Target, a pentapeptide repeat-containing protein from Cytophagales: MKLLHEEELFDKIDFSGKKLAGTEFNACTFKNCNFAESLFAGALFVDCTFETCNLGLVKLDQAKLQTVAFRNSKLLGLNFSRCADFLFAVSFYHCNLDYTAYVGKKLKKTIFDTCSIKEANFAECDLSEAAFLNCDLYQTLFNRTNLTKTDFRTAYNYAIDLELNTAKKTKFSAAGLSGLLVKYDLVIE

Starting nanobody (VHH), numbered sequentially along its chain: EVQLVESGGGVVQPGGSLRLSCAASGSSISDYHHYWYRQAAGIERELIATIWIRGFELYVDSVKGRFTISRDNSENTMYLQMNSLRAEDTGLYYCAAARVINGKREEYWGQGTLVTVSS

Predicted structure:
């Protein structure tokens, strides 16, 4: 029988190193929790929020993240590419997402708001209609990525090669356009 | 229908130990997630430890390593072993039980047992 939690608040709980296989969380909130080095394999999160949590070194292999919001949380180095694809949906607000990977993920309409996203990997993603609001994208990779209508108007430090991506109606600020020219090694003054 | 009765509270010196009991009636404790909450004066009730249906134990940082949640199915009783007690552990301790049946959370509470840590 599945271990089921519904509409539950976990506040200041230490989940570090725990194996969450067979656990289902529905409409749960994790506040001030430590998930460092935990294993999400075989766990299901539906309509959940992580607020002010440490998820450092979480193993996401076969994790099911279905409408999950992360707020004010540390997600450094996480490999979301390993998550199950079915109904995969995440959003990020005030998070550290440096060195994260999303290779091949369906991220349509995904919100990244006020996040550090340095040296992340979005290769082969569907980011159509996604938004990077006030995000630092230093050295983040976009390759063979669908950027149709993706909003970069308040993002910064990006380097995107439009020839390597689908870039139809992609939104940029005038001040950020130099990020589209990085490959040409220009001197811009 | 589950009825929960806490016992084992009392006055103890800092560094001391207490064992709280939560005796259940009306249903087997093996069918429920079990929780210990505490409430200090003027503060909202806080979750401090939980033991899930499969025996999975979780603690808040402030009690981890000092408190141990356990259960004895044959006595239909849940326990909280509290070691190395501190003044900030003073409060009213509640046990609770919950499960999800037919997509709906059932939740039951005890009346509380008082723990006072003072010199």
């Amino acid at each position: 029988m599945k271990l089921l939690h519904e509409e539950e608040l976990f506040d200041k709980i230490d989940f570090s190193g725990k194996k969450l296989a067979g656990t289902e969380f529905n409409a749960c909130t994790f506040k001030n929790c430590n998930f460092a080095e935990s294993l999400f394999a075989g766990a299901l999160f539906v309509d959940c929020t992580f607020e002010t949590c440490n998820l450092g070194l979480v193993k996401l292999d076969q994790a099911k993240l279905q409408t999950v919001a992360f707020r004010n949380s540390k997600l450094l180095g996480l490999n979301f590419s390993r998550c199950a694809d079915f109904l995969f949906a995440v959003s990020f607000y005030h998070c550290n997402l440096d060195y994260t990977a999303y290779v091949g993920k369906k991220l349509k309409k995904t919100i990244f708001d006020t996040c550090s996203i340095k040296e992340a990997n979005f290769a082969e993603c569907d980011l159509s209609e996604a938004a990077f609001l006030n995000c630092d994208l230093y050295q983040t990779l976009f390759n063979r990525t669908n950027l149709t209508k993706t909003d970069f108007r308040t993002a910064y430090n990006y380097a995107i090669d439009l020839e390597l991506n689908t870039a139809k109606k992609t939104k940029f600020s005038a001040a950020g356009l130099s990020g589209l020219l990085v490959k040409y090694d220009l001197v811009i003054e | 229908e589950v009825q929960l009765v806490e016992s084992g509270g009392g006055v103890v010196q800092p560094g001391g130990s207490l064992r709280l009991s939560c005796a259940a009636s009306g249903s087997s404790i093996s069918d429920y997630h079990h929780y210990w909450y505490r409430q200090a004066a003027g503060i909202e009730r806080e979750l401090i430890a939980t033991i899930w249906i499969r025996g999975f134990e979780l603690y808040v940082d402030s009690v981890k390593g000092r408190f141990t949640i356990s259960r004895d199915n044959s006595e239909n009783t849940m326990y909280l072993q509290m070691n190395s007690l501190r003044a900030e552990d003073t409060g009213l301790y509640y046990c609770a039980a919950a499960r999800v049946i037919n997509g709906k959370r059932e939740e039951y509470w005890g009346q509380g047992t008082l723990v006072t840590v003072s010199s």

All structures and binding outcomes here were predicted by a model rather than measured.

## Step 1: His33Asp + Arg54Ser

The binder's His33, in CDR1, lay against target Leu3 and His5 and hydrogen-bonded to the backbone of Leu4. Its Arg54, in CDR2, also touched target Leu3. With both replaced, the predicted verdict for binding was impairment, and the starting design remained the current lead. The variant could not be placed reliably on the target. A short, charged aspartate may be a poor substitute for the histidine ring, although the two effects were not separated.

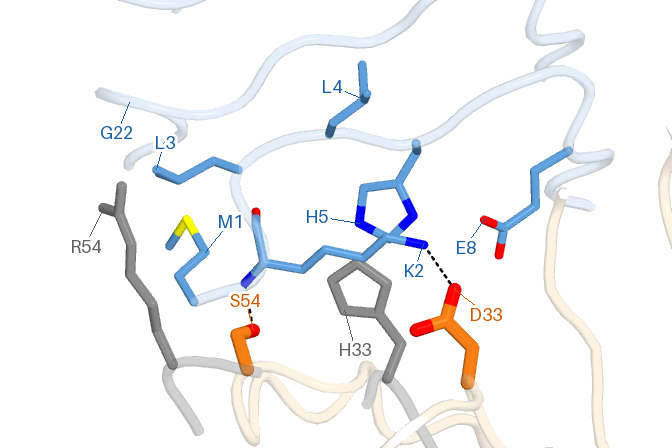
His33Asp + Arg54Ser near target Leu3, Leu4 and His5, with old side chains in gray, new ones in orange and target residues in blue. Only one of the repeated predictions is pictured each time, with dashes for its possible hydrogen bonds; a bond that most other predictions lack is treated as absent in the text.

## Step 2: Tyr35His + Trp52Ile

In the binder, CDR1 Tyr35 hydrogen-bonded to target Glu8, while CDR2 Trp52 sat among target His5, Phe10, Phe15, Thr23 and Phe25. Predicted affinity after these replacements stood below that of the current lead. No dependable binding geometry emerged. Isoleucine probably covered less of the aromatic patch than tryptophan, and histidine may have been too short to reach the glutamate.

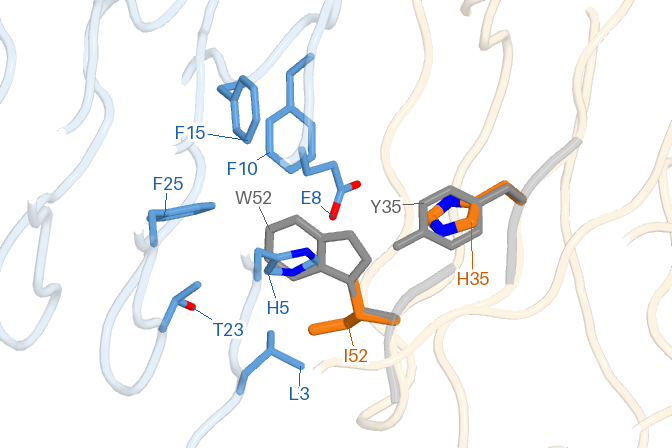
Tyr35His + Trp52Ile laid onto the earlier pose, with target Glu8, Phe10, Phe15 and Phe25.

## Step 3: Trp52Phe + Phe56Gln

Both replacements fell in CDR2, where Trp52 covered the target's aromatic patch and Phe56 rested on target Lys18 and Leu20. Under this variant, interaction with the target was predicted to be disfavoured. Its position on the target was uncertain. Each replacement reduced nonpolar surface, so either or both could have been responsible.

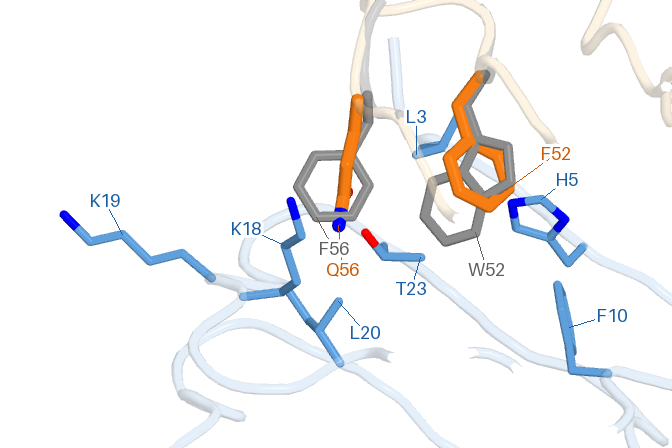
Trp52Phe + Phe56Gln laid onto the earlier pose, with target His5, Phe10, Lys18 and Leu20.

## Step 4: Tyr35Thr + Arg54Thr

Threonine replaced both binder Tyr35, the partner of target Glu8, and binder Arg54, which touched target Leu3. Modelling suggested that the binder lost affinity. The new contacts could not be read with confidence. Threonine keeps a hydroxyl but holds it much closer to the backbone than tyrosine does, so a lost hydrogen bond was a plausible contributor.

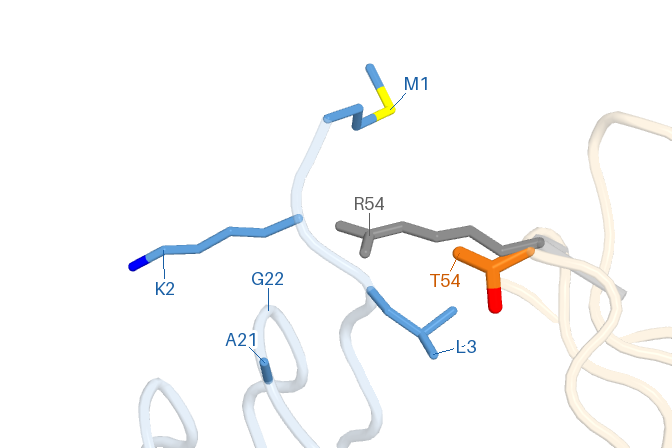
Arg54Thr laid onto the earlier pose, near target Met1, Lys2 and Leu3.

## Step 5: Arg54Ser + Gly103Arg

Binder Arg54 lay against target Leu3, and Gly103, in CDR3, only grazed target Glu6. Swapped into the current lead, this pair boosted predicted binding, and both replacements were carried forward.

Ser54 kept the contact with target Leu3, while Arg103 just brushed target Asn26. These small shifts did not clearly explain the gain. Removing a long, charged side chain beside a leucine may have helped, as may adding positive charge near an acidic stretch of the target.

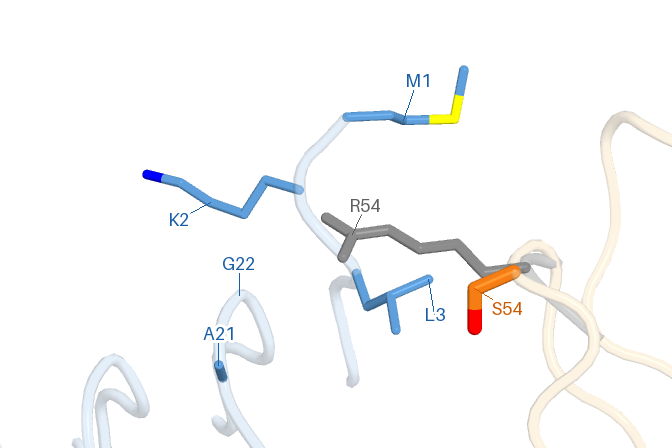
Arg54Ser near target Met1, Lys2 and Leu3.

## Step 6: Tyr35Arg + Ser54Arg

This step replaced binder Tyr35, hydrogen-bonded to target Glu8, and restored arginine at binder position 54, beside target Leu3. The computed verdict for binding was severe impairment. The model found no convincing arrangement of the complex. Arginine can pair with glutamate in principle, but it may not have fitted the space of the tyrosine ring, and the reversal at position 54 may have added to the cost.

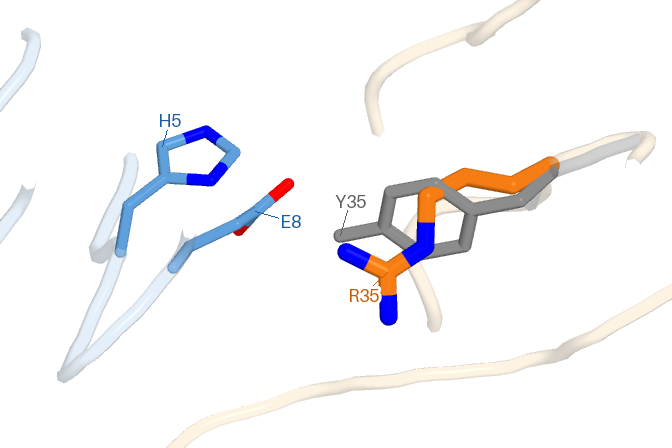
Tyr35Arg laid onto the earlier pose, with target His5 and Glu8.

## Step 7: Leu58Asn

Leu58, in the binder's CDR2, nestled against target Ile13, Phe15 and Lys18. Predicted affinity after Leu58Asn stood far below that of the current lead. The variant had no well-defined placement. Asparagine is roughly similar in shape to leucine but polar, so this single replacement suggested that the site needs a hydrophobic side chain.

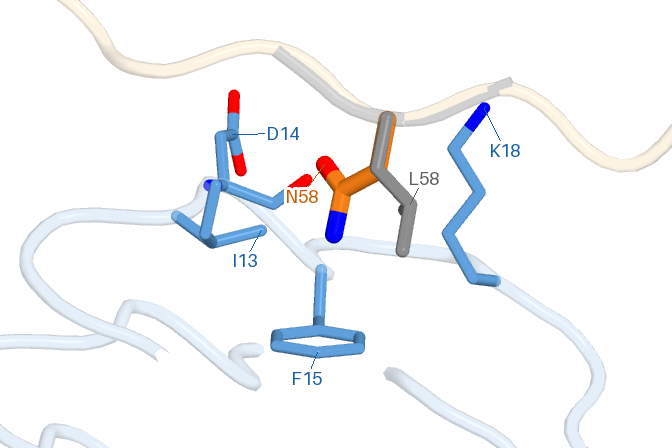
Leu58Asn laid onto the earlier pose, with target Ile13, Phe15 and Lys18.

## Step 8: Tyr59Leu

Tyr59, also in CDR2, made a backbone-to-backbone hydrogen bond with target Asp14. Under Tyr59Leu, the modelled interaction was strongly disfavoured. No trustworthy complex was obtained. The contacts did not explain this, since leucine offers the same backbone groups. The tyrosine ring may support the nanobody's own structure and so hold that backbone in position.

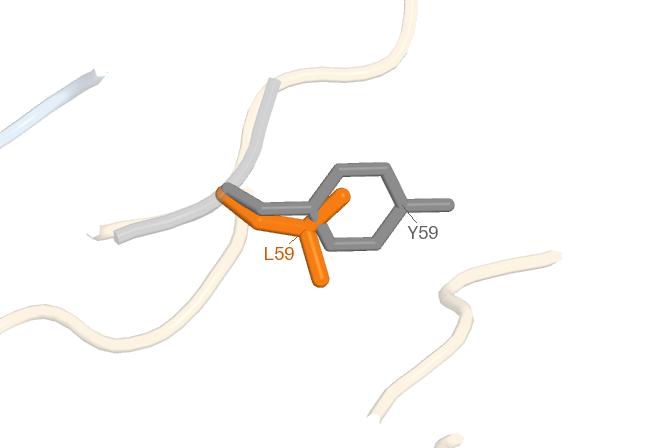
Tyr59Leu, with no target residue close enough to be drawn.

## Step 9: Leu58Ile + Arg105Lys

Binder Leu58 touched target Ile13, Phe15 and Lys18, and Arg105, in CDR3, formed a salt bridge with target Glu8. Introduced into the current lead, these two conservative replacements greatly impaired predicted binding. The binding mode was left unresolved. Isoleucine branches closer to the backbone than leucine and may have fitted poorly, but this step alone could not distinguish that from an effect of the lysine.

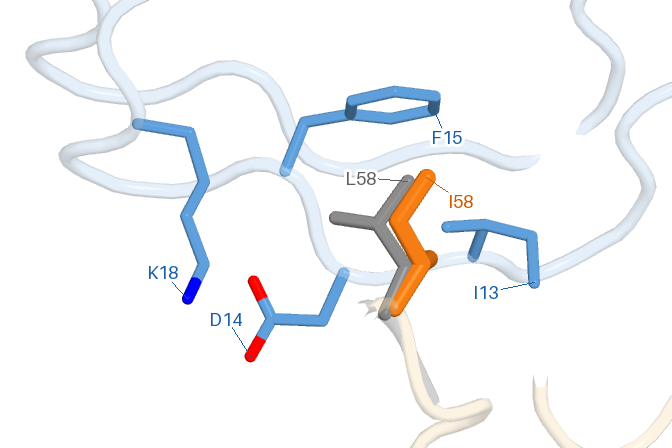
Leu58Ile laid onto the earlier pose, with target Ile13, Phe15 and Lys18.

## Step 10: Phe56Trp

Binder Phe56, resting on target Lys18 and Leu20, was exchanged for a larger aromatic residue. The predicted verdict for binding was impairment. Trp56 kept the contact with target Leu20 and reached Leu3 and Lys19, but lost Lys18. The wider reach brought no benefit, perhaps because the bulky ring disturbed how the rest of CDR2 sat.

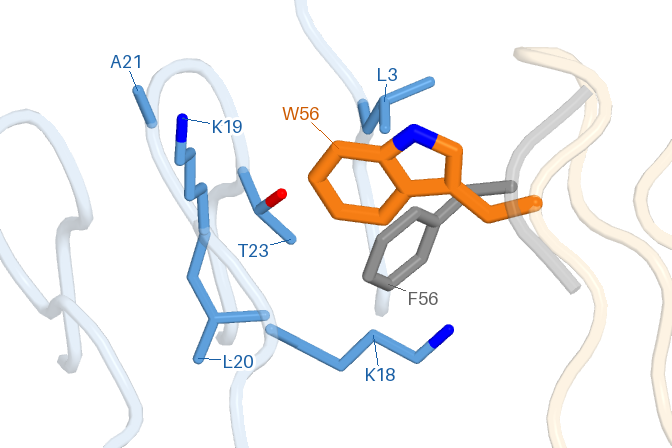
Phe56Trp with target Leu3, Lys18, Lys19 and Leu20.

## Step 11: Phe56Leu

The same binder phenylalanine, against target Lys18 and Leu20, was next exchanged for a smaller aliphatic residue. Predicted affinity after Phe56Leu stood far above that of the current lead, and the replacement was kept.

Leu56 made only glancing contact with those two target residues, so extra packing at this position did not account for the gain. Taken with the tryptophan result, this suggested that less bulk here lets the neighbouring binder residues settle better.

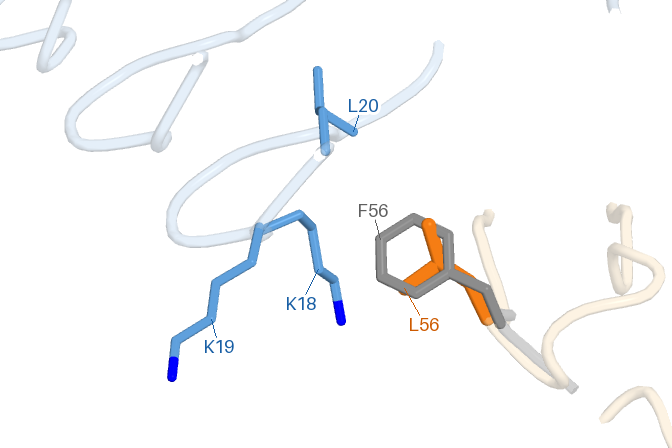
Phe56Leu with target Lys18, Lys19 and Leu20.

## Step 12: Ser54Asp

Binder Ser54 sat against target Leu3. Modelling suggested that, upon Ser54Asp, the binder lost much of its affinity. The variant could not be positioned with any certainty. A carboxylate is costly to strip of water, and a neighbouring leucine side chain offers nothing in return, which probably made the charge unwelcome.

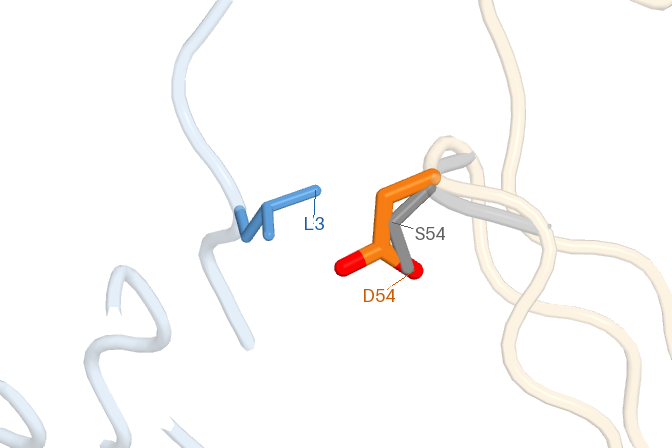
Ser54Asp laid onto the earlier pose, beside target Leu3.

## Step 13: Tyr35His + Val100Met

Binder Tyr35 hydrogen-bonded to target Glu8, and Val100, in CDR3, lay along target Leu4, His5 and Glu6. Placed in the current lead, the two replacements sharply impaired predicted binding. No reliable contacts could be assigned. Methionine may have crowded the target strand. The result also fitted a need for tyrosine at binder position 35, though that residue was never replaced alone.

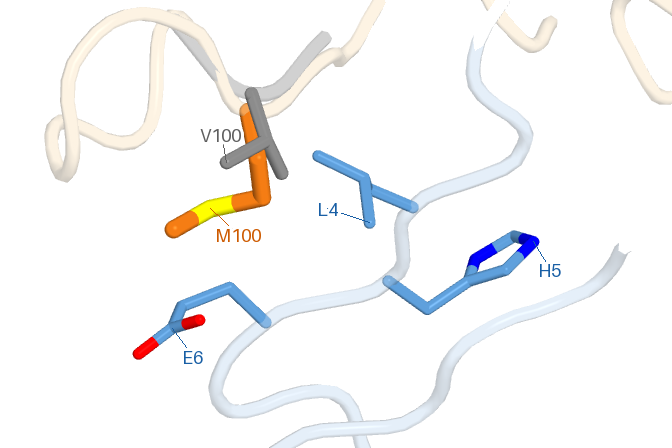
Val100Met laid onto the earlier pose, with target Leu4, His5 and Glu6.

## Step 14: Arg105Lys

Binder Arg105 leaned on target Glu8 and formed a salt bridge with it. With lysine introduced alone, the predicted verdict was essentially no change, and the current lead kept its arginine.

Lys105 hydrogen-bonded instead to the backbone of target Glu6 and Glu7, while binder Val100 lost its contact with Glu6. The new bonds may have offset the losses. This tolerance pointed to Leu58Ile as the likelier cause in step 9, although the lead had changed since then.

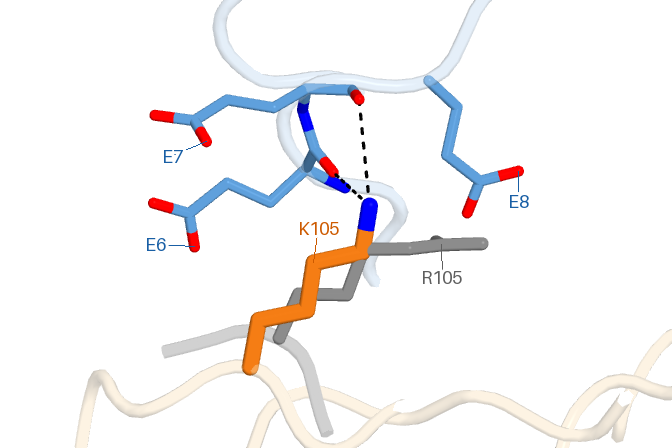
Arg105Lys with target Glu6, Glu7 and Glu8.

## Step 15: Ile53Leu + Ser54Met

In CDR2, Ile53 touched target Met1 and Leu3, and Ser54 touched target Leu3. Computed affinity after these replacements stood below that of the current lead. Both new residues met target Leu3, and the Met1 contact passed from binder position 53 to 54. That exchange did not readily explain the loss, though altered branching or added bulk may have strained the loop.

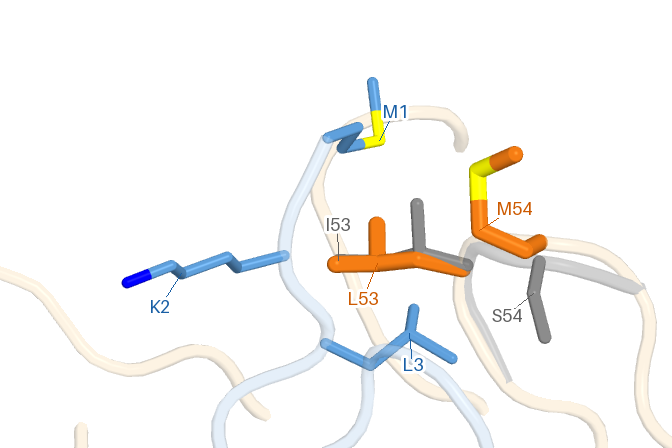
Ile53Leu + Ser54Met with target Met1, Lys2 and Leu3.

## Step 16: His34Leu + Ser54Gly

His34, in CDR1, had no consistent contact with the target, while binder Ser54 rested on target Leu3. Under this variant, interaction was predicted to be favoured, and it became the current lead.

Leu34 likewise made no lasting contact and Gly54 only skimmed target Leu3, but binder Arg105 gained a contact with target Glu6. Glycine may have eased the CDR2 turn, or leucine may have improved the nanobody's internal packing. Neither was tested alone.

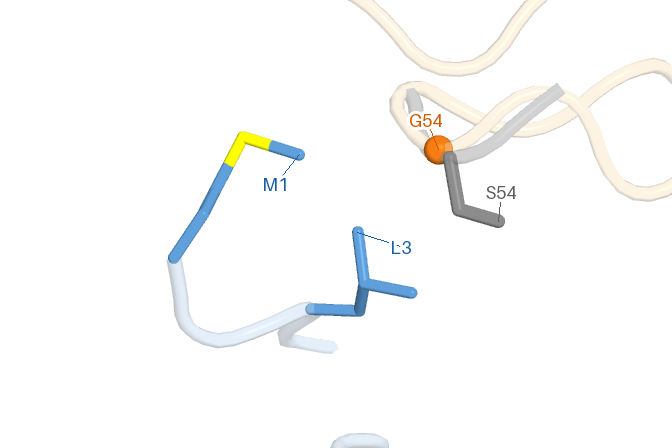
Ser54Gly with target Met1 and Leu3.

## Step 17: Trp52Tyr + Val100Lys

Binder Trp52 covered the patch around target Phe10, Phe15 and Phe25, and binder Val100 lay along target Leu4 to Glu6. Modelling suggested a large loss of affinity when both were replaced. The complex had no dependable geometry. Tyrosine is smaller than tryptophan and may have brought its hydroxyl into nonpolar surroundings, while lysine may have lacked valine's compact fit.

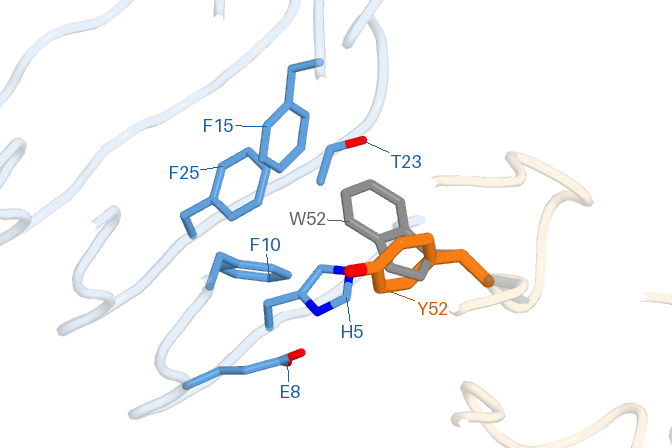
Trp52Tyr laid onto the earlier pose, with target His5, Phe10, Phe15 and Phe25.

## Step 18: Trp52Ser + Arg105Gly

Binder Trp52 occupied the same aromatic patch, and binder Arg105 touched target Glu6 and formed a salt bridge with Glu8. Swapped into the current lead, these replacements severely impaired predicted binding. The model could not settle on a bound arrangement. Removing a broad hydrophobic contact and a charge pair together was the likely cause.

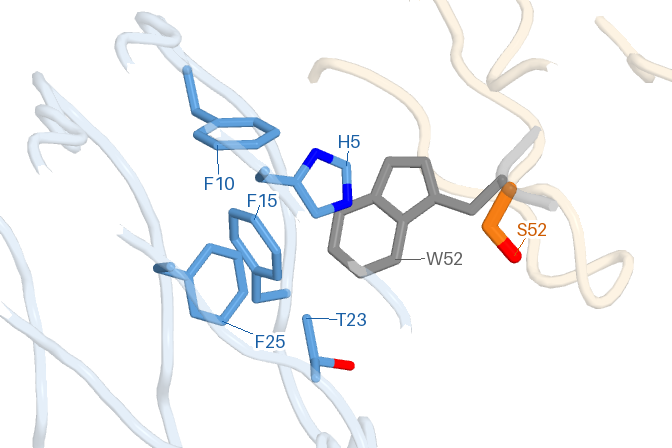
Trp52Ser laid onto the earlier pose, with target Phe10, Phe15, Thr23 and Phe25.

## Resulting design

The best design overall came from step 16. Relative to the start it carried His34Leu + Arg54Gly + Phe56Leu + Gly103Arg. It was predicted to bind far better than the starting nanobody, and its interface was modelled with confidence.

Final sequence: EVQLVESGGGVVQPGGSLRLSCAASGSSISDYHLYWYRQAAGIERELIATIWIGGLELYVDSVKGRFTISRDNSENTMYLQMNSLRAEDTGLYYCAAARVINRKREEYWGQGTLVTVSS

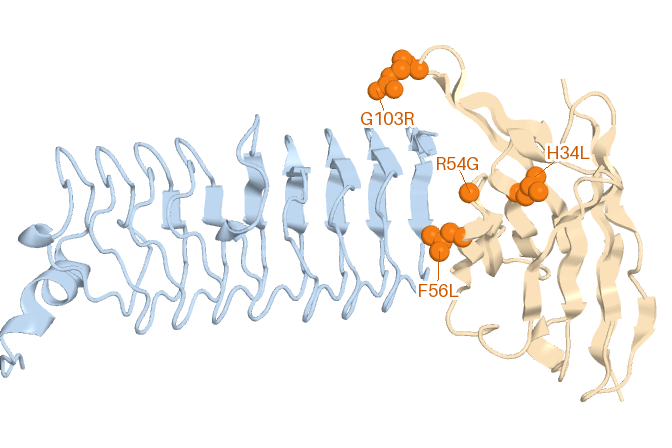
The whole final complex, with the target in pale blue, the binder in pale orange and the side chains that differ from the start as orange spheres.

## What this target wants from a binder

The predictions favoured a hydrophobic centre in CDR2, with Trp52 on the target's aromatic patch and Leu58 against target Ile13, Phe15 and Lys18. They also favoured keeping binder Tyr59, whose backbone bonded to target Asp14. Target Glu8 was held by binder Tyr35 and Arg105, although lysine served about as well at 105 through other contacts. Binder His33 and Val100 lined the target's first strand. Every variant that altered binder position 33, 35, 52 or 100 fared worse, but always with a second replacement present. The framework contacts, including the salt bridge from binder Lys64 to target Asp14, went untested.

Around that centre, the predictions favoured modest size. The clearest case was leucine over phenylalanine or tryptophan at binder position 56. Serine or glycine at 54 also appeared in improved designs, each alongside another replacement. The models argued against aspartate at 54, a polar residue such as asparagine at 58, leucine at 59 and probably any smaller side chain at 52.